The target is Ran-binding protein RANBP1 from Pentapetalae.

Target sequence: MADEDPREEQEAAPEDEDIGAQVATIVRLQEVAVVTGEEDEEAILDQNSKLYRFDKEENRWKERGVGTVRLLRHLVNGKVRLVMRQSKTFKICANHFVLETMTVQEHEGNDKSCVWHAADYADGEFKDEIFCLRFSSVENCRTFMEMFQEVAG

Starting binder: DDDDDDDFDADDPHFKRLLELAKKDPVVKKMLKQLKKFSKEYRKIVLENGPEMLISIIRTNAADQ

This is the structural model for those sequences.
Amino acid sequence: MADEDPREEQEAAPEDEDIGAQVATIVRLQEVAVVTGEEDEEAILDQNSKLYRFDKEENRWKERGVGTVRLLRHLVNGKVRLVMRQSKTFKICANHFVLETMTVQEHEGNDKSCVWHAADYADGEFKDEIFCLRFSSVENCRTFMEMFQEVAG
Amino acid sequence: DDDDDDDFDADDPHFKRLLELAKKDPVVKKMLKQLKKFSKEYRKIVLENGPEMLISIIRTNAADQ
């Protein structure tokens, strides 16, 4: 019986004791008018997923980030865009309109993945990209695809 | 053919607003140049979605870190 370490307490290694300093930092950033660009939008979908981009030169999918994908509806005109941020770095890995001309399709051989084309701005300029999202469940993938198609038209 | 105004309706109020912003913000100016690489149809659709969303896209990317 060599498994006598049952109590590796998982100190969920959160810097909880630094919350006070983090709160002060957040307040200071708010005082400087931190702008995220999402202030005039509301999230109509928010899901964890893994994002891939298709590399045309290498002819293969490459992982671009793991985090939260959001569909954001603009409060003034009701138009929707997609934003994805990496969970650990908060960096943008997808940022583009969701337009009536767009379609999302199931990725062949994987019910938890879907594919679409977009003119994406995440790299600081508009580029035609092919994206694939992989979800933890078929249900989450279906929900994303249904919402995407509904707002696209 | 290569005139920027031919690909956008000069009387379009959304286009006019974007031009004014581009005079003040080089990121908006660069974005307008990038949009010319897309089809006339795509550019028209983007403008009909409103310059507010374009501004939101730009600001989100600029605020990224």

Every structure and binding outcome here was predicted from models of the binder and target together, and none was measured.

## Mutant 1: positions 56 and 57

The binder with serine 56 to arginine and isoleucine 57 to methionine, both in helix 4, was a predicted hit comparable to the starting template, which was kept. Where Ser56 had only grazed the target, arginine formed a salt bridge with its Asp40 and a hydrogen bond to His74. Met57 extended isoleucine's packing to the target's Phe126. Contacts lost from the binder's helix 3 may have offset these gains.

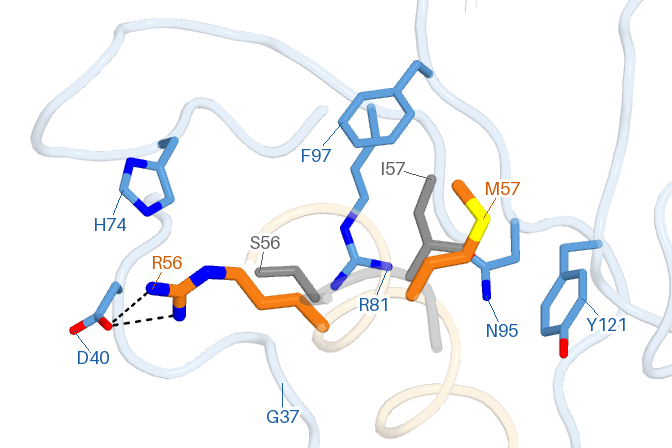
Serine 56 to arginine and isoleucine 57 to methionine near Asp40, His74 and Phe97, with old side chains gray, new ones orange and target residues blue. Only one of the repeated predictions is pictured each time, with dashes for its possible hydrogen bonds; only those that persist from model to model count as bonds in the text.

## Mutant 2: positions 31, 48 and 53

Grafting methionine 31 to lysine (helix 2), glutamate 48 to aspartate (helix 3) and methionine 53 to tryptophan (helix 4) onto the template loosened its predicted grip. The mutant could not be placed reliably. Met31 had rested on the target's Phe126, and Met53 among His74, Lys79, Val80, Arg81 and Phe97, while Glu48 contributed little contact. Either the new charge or the bulky ring could have disrupted packing.

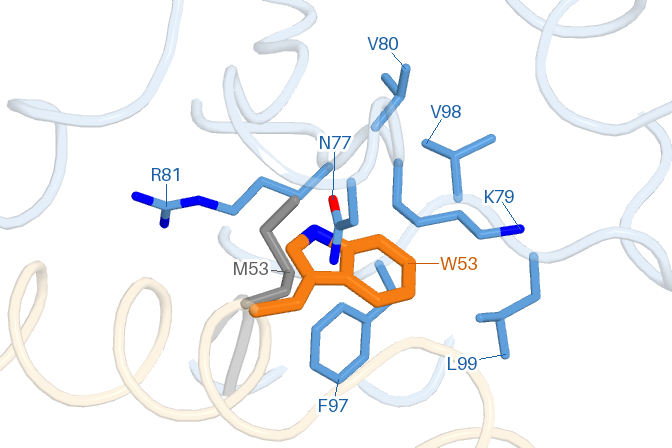
Methionine 53 to tryptophan beside the target's Lys79, Val80, Arg81 and Phe97.

## Mutant 3: positions 54 and 64

The helix 4 variant carrying leucine 54 to glycine and aspartate 64 to tyrosine was predicted to lose affinity. Its binding geometry was also uncertain. Leu54 had covered the target's Phe97 and Phe126, and Asp64 had hydrogen-bonded to the Ile92 backbone. Glycine removes a hydrophobic side chain and tends to weaken helices, though tyrosine may share the blame.

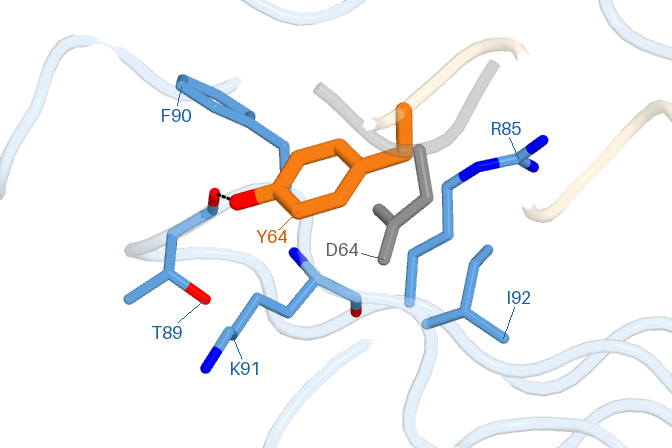
Aspartate 64 to tyrosine near the target's Arg85, Lys91 and Ile92.

## Mutant 4: positions 27, 48 and 49

With valine 27 to alanine in helix 2, plus glutamate 48 to glycine and asparagine 49 to methionine in helix 3, the binder was a stronger predicted hit. All three substitutions entered the template. Met49 preserved asparagine's backbone hydrogen bond to the target's Asn77 and its packing on Lys79 and Phe97, and also reached Leu99. That hydrophobic contact is a plausible explanation, since positions 27 and 48 had little to do with the target before or after.

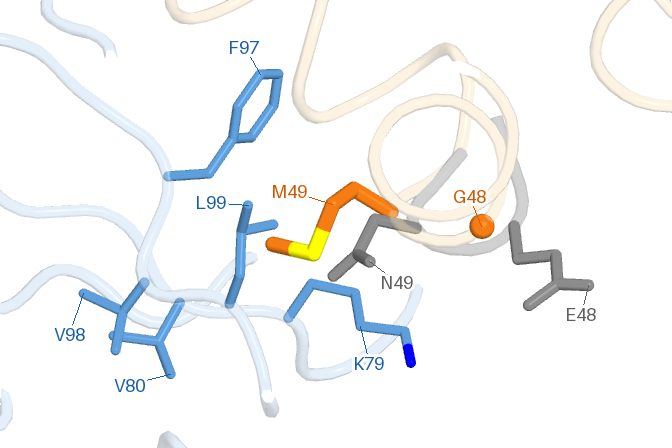
Asparagine 49 to methionine and glutamate 48 to glycine near the target's Lys79, Phe97 and Leu99.

## Mutant 5: positions 52 and 53

Adding glutamate 52 to phenylalanine and methionine 53 to aspartate to helix 4 greatly loosened the template's predicted grip. No dependable model of the complex emerged. Glu52 had lain against the target's His74 and Val76. Aspartate probably suited Met53's site poorly, putting a short, charged group where a long nonpolar chain had met the target's Val80 and Phe97.

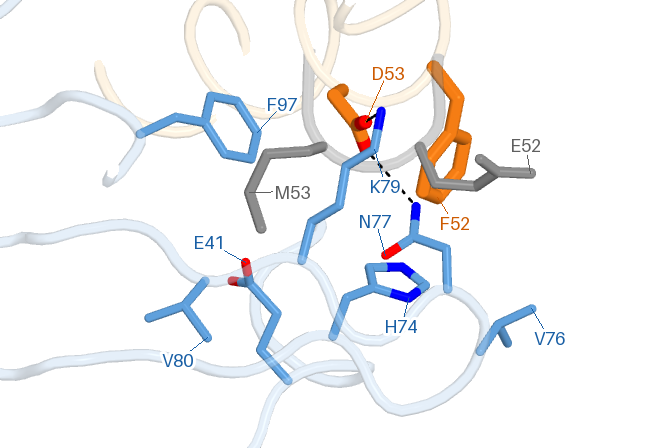
Methionine 53 to aspartate and glutamate 52 to phenylalanine near the target's His74, Val76 and Phe97.

## Mutant 6: positions 38 and 45

The variant with phenylalanine 38 to tyrosine, in the loop after helix 2, and isoleucine 45 to glutamine, in helix 3, gained predicted affinity and became the template. Tyr38 still packed on the target's Ala119 and Phe126, while adding a hydrogen bond to Asp128. Gln45 stayed against Leu99 and bonded to the target's Thr101. Both substitutions gained a polar partner without sacrificing packing, so either or both may have helped.

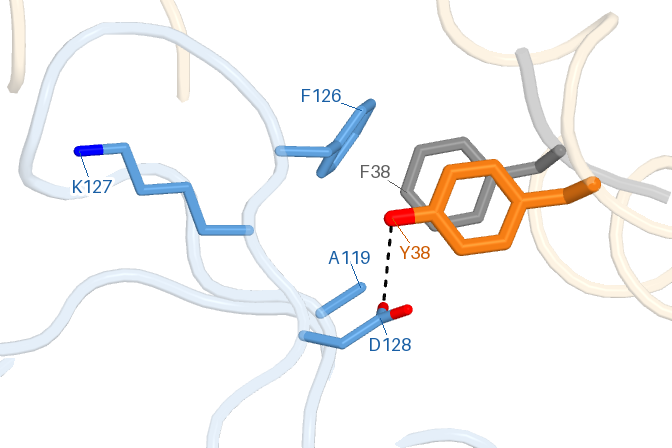
Phenylalanine 38 to tyrosine beside the target's Ala119, Phe126 and Asp128.

## Mutant 7: positions 30 and 45

The binder with lysine 30 to phenylalanine (helix 2) and glutamine 45 to tyrosine (helix 3) was a much weaker predicted hit than the template. Phe30 could not reproduce lysine's hydrogen bond to the target's Gly124 backbone. Tyr45 packed on Leu99 and Glu100 but gave up the bond to Thr101. The aromatic rings apparently offered too little in exchange.

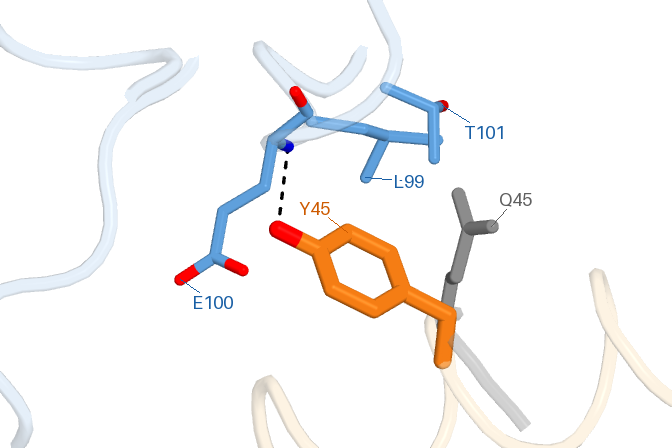
Glutamine 45 to tyrosine beside the target's Leu99, Glu100 and Thr101.

## Mutant 8: positions 49 and 61

Grafting methionine 49 to asparagine (helix 3) and asparagine 61 to aspartate (helix 4) onto the template weakened its modelled hold. Reverting position 49 removed the contact with the target's Leu99, consistent with methionine being useful there. However, Asp61 also traded hydrogen bonds to the target's Tyr121 and Ala122 backbone for one to Gly124, so the effects could not be separated.

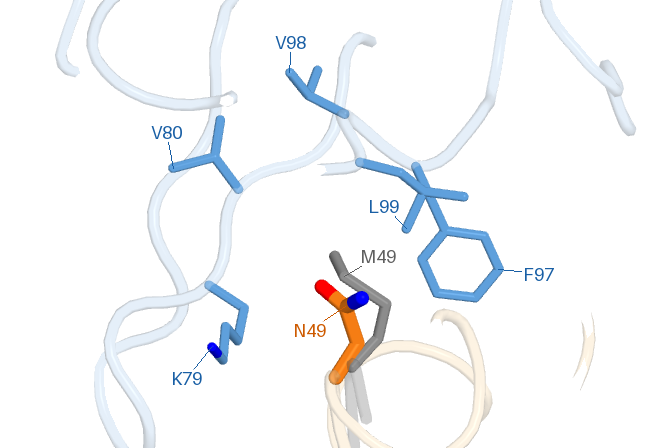
Methionine 49 to asparagine near the target's Lys79, Phe97 and Leu99.

## Mutant 9: positions 37 and 64

The lysine 37 to isoleucine (helix 2) and aspartate 64 to valine (helix 4) variant was computed to lose affinity. The binder's Lys37 had only brushed the target, and isoleucine made no lasting contact. The larger change was at Asp64, which had formed a salt bridge with the target's Arg85 and hydrogen bonds with Lys91 and Ile92. Nonpolar valine kept none of these, which may explain the decline.

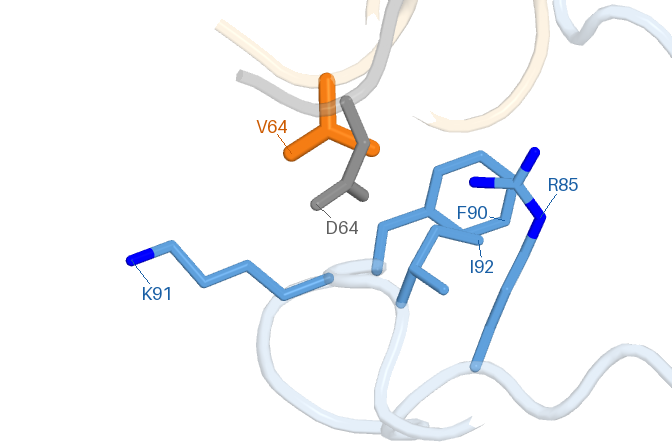
Aspartate 64 to valine near the target's Arg85, Lys91 and Ile92.

## Mutant 10: positions 61 and 64

With asparagine 61 to alanine and aspartate 64 to serine in helix 4, the binder was a stronger predicted hit and replaced the template. Ala61 kept its packing on the target's Tyr121 but lost asparagine's hydrogen bonds. Ser64 gave up the Arg85 salt bridge yet, unlike valine, still bonded to the Ile92 backbone. The binder's Thr60 gained contact with the target's Asn95. The contacts do not readily explain the improvement, although alanine's preference for helices might have contributed.

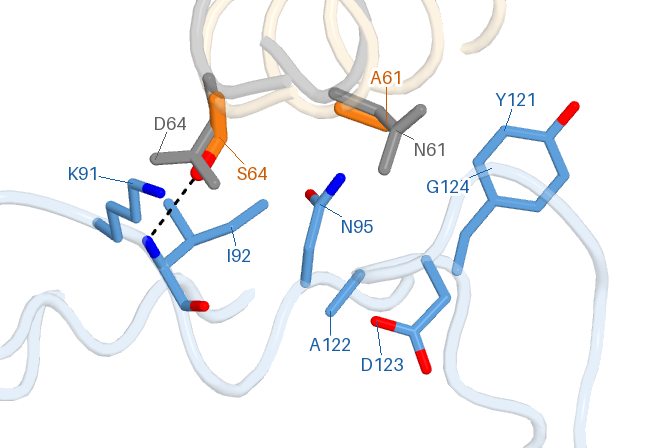
Asparagine 61 to alanine and aspartate 64 to serine near the target's Ile92, Asn95 and Tyr121.

## Mutant 11: positions 56 and 57

Introducing serine 56 to lysine and isoleucine 57 to phenylalanine into helix 4 sharply loosened the template's predicted grip. Lys56 reached the target's Gly37 and Asp40 but abandoned the hydrogen bonds serine by then made to His74 and Arg81. Phe57 added packing on Phe126, while the binder's Gln45 lost Thr101 and Met49 lost Leu99. The larger residues may have shifted the binder.

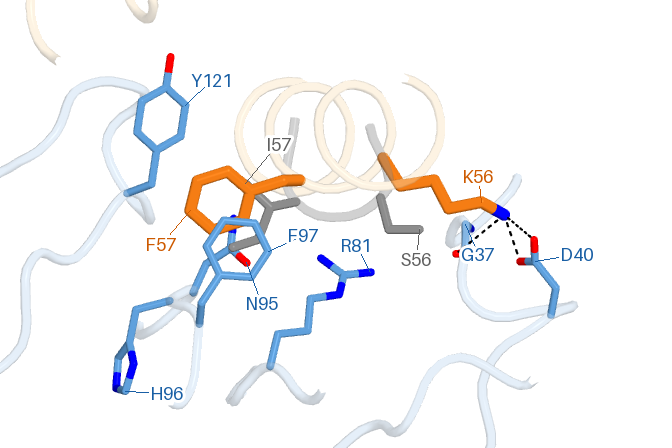
Isoleucine 57 to phenylalanine and serine 56 to lysine near the target's Asp40, Phe97 and Tyr121.

## Mutant 12: positions 56 and 64

The helix 4 variant with serine 56 to tryptophan and serine 64 to tryptophan lost a great deal of predicted affinity. Trp56 leaned on the target's Gly37, and Trp64 on Phe90, Lys91 and Ile92, but the serines' hydrogen bonds to His74, Arg81 and Ile92 disappeared. The binder's Glu52 also left His74 and Val76. Bulk seemed a poor replacement for well-placed polar groups.

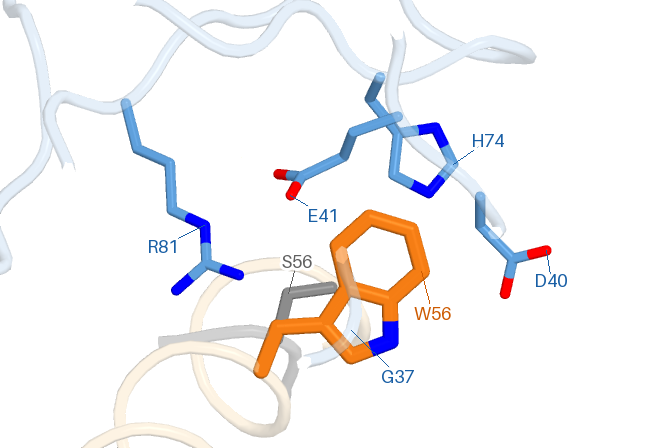
Serine 56 to tryptophan near the target's Gly37, His74 and Arg81.

## Mutant 13: positions 54 and 56

The binder with leucine 54 to phenylalanine and serine 56 to glutamine, both in helix 4, was a weaker predicted hit than the template. Phe54 simply took over leucine's contact with the target's Phe97. Gln56 touched Glu41 and retained the backbone bond to Arg81, but lost the bond to His74. Lysine and tryptophan had lost it too, whereas the tolerated arginine made it, suggesting that this bond mattered.

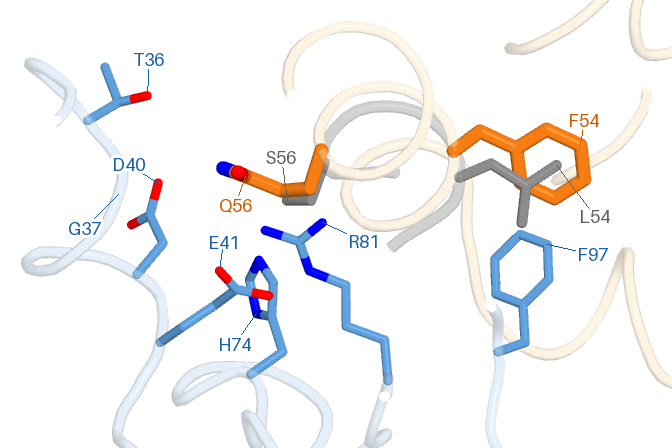
Serine 56 to glutamine and leucine 54 to phenylalanine near the target's Glu41, His74 and Phe97.

## Mutant 14: positions 34 and 38

Grafting glutamine 34 to leucine (helix 2) and tyrosine 38 to lysine (the following loop) onto the template left its predicted grip about the same, and neither was retained. Leu34 spread beyond glutamine's partner, the target's Glu125, onto Tyr121 and Phe126. Lys38 lost Ala119 but stayed on Phe126 and replaced the hydrogen bond to Asp128 with a salt bridge, perhaps filling much the same role.

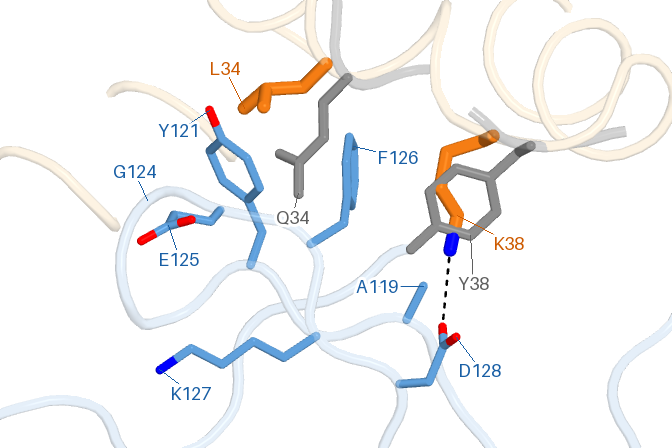
Glutamine 34 to leucine and tyrosine 38 to lysine near the target's Glu125, Phe126 and Asp128.

## Mutant 15: positions 50 and 61

The variant with glycine 50 to leucine, in the loop before helix 4, and alanine 61 to threonine, within that helix, lost predicted affinity heavily. Both added contacts: Leu50 packed on the target's Val76 and Asn77, and Thr61 hydrogen-bonded to Asn95 and the Tyr121 backbone. Meanwhile, the binder's Glu52 and Ser56 lost their interactions with His74. Replacing a flexible loop glycine, or putting a branched residue in the helix, may have disturbed the fit.

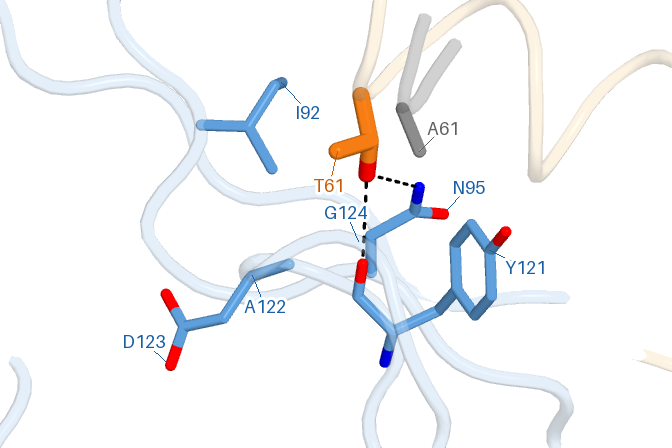
Alanine 61 to threonine near the target's Asn95, Tyr121 and Ala122.

## Mutant 16: positions 30, 31 and 34

With lysine 30 to arginine, methionine 31 to arginine and glutamine 34 to lysine in helix 2, the binder was a far weaker predicted hit. Arg30 lost the bond to the target's Gly124, Arg31 bonded to Tyr121 but left Phe126, and Lys34 only skimmed Glu125. The binder's Tyr38 also lost its bond to Asp128. Although this target loop is acidic, covering its aromatic rings seemed more valuable than adding positive charge.

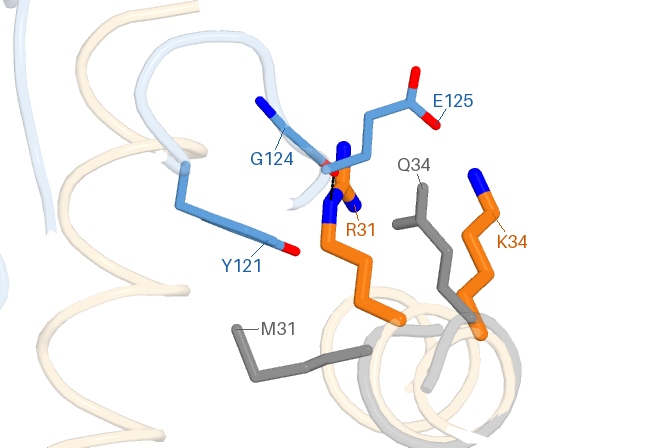
Methionine 31 to arginine and glutamine 34 to lysine near the target's Tyr121, Gly124 and Glu125, with the old binder laid onto the new pose.

## Mutant 17: positions 42, 53 and 59

Adding tyrosine 42 to phenylalanine (helix 3), with methionine 53 to leucine and arginine 59 to glutamine (helix 4), left the predicted grip essentially unchanged, so the template stayed. Phe42 kept the target's Leu99 and added Ala119, while Gln59 settled against Gly37, which arginine had only grazed. Leu53 preserved methionine's contacts except Val80, suggesting that this site accepts a similarly sized hydrophobic chain.

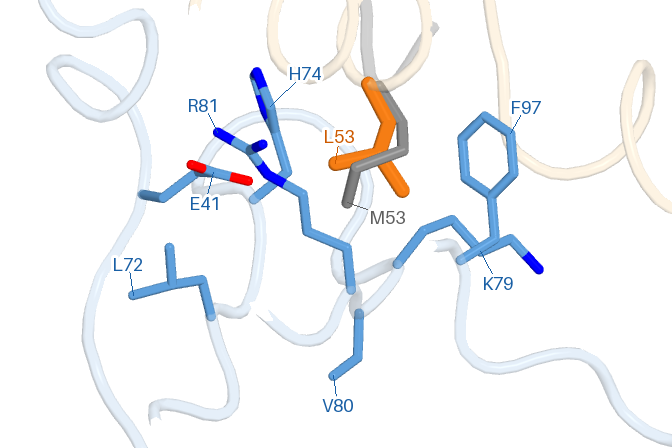
Methionine 53 to leucine among the target's His74, Lys79, Arg81 and Phe97.

## What the target wants

The best design was mutant 10, which combined its own substitutions with those of mutants 4 and 6. It was predicted to bind far better than the starting binder, with a confidently modelled interface.

Final binder: DDDDDDDFDADDPHFKRLLELAKKDPAVKKMLKQLKKYSKEYRKQVLGMGPEMLISIIRTAAASQ

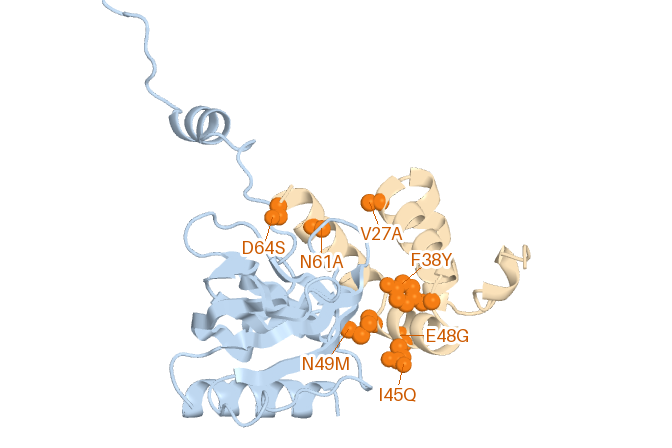
The final complex, with the target pale blue, the binder pale orange and side chains that differ from the start as orange spheres.

The predictions favor hydrophobic coverage of the target's Phe97, Leu99, Tyr121 and Phe126. The binder's Val46, Met49, Met53, Leu54 and Ile57 gathered around Phe97, with Met49 also reaching Leu99. Met31, Leu35 and Tyr38 covered Phe126, while Ile58 and Ala61 met Tyr121. Position 53 appeared to need a medium-sized nonpolar chain such as methionine or leucine.

Around that core, the models favor specific polar pairings from binder to target: Lys30 to the Gly124 backbone, tyrosine or lysine at 38 to Asp128, Gln45 to Thr101, Ser56 to His74, Thr60 to Thr36 and Arg81, and Ser64 to the Ile92 backbone.

They disfavor tryptophan or aspartate at 53, positive charge at 31, glycine at 54, leucine at 50, and aromatic or nonpolar replacements at 30 and 64. Because substitutions always came in groups, each preference is an inference. Across the series, new contacts seldom improved predicted binding when they displaced established hydrogen bonds and packing.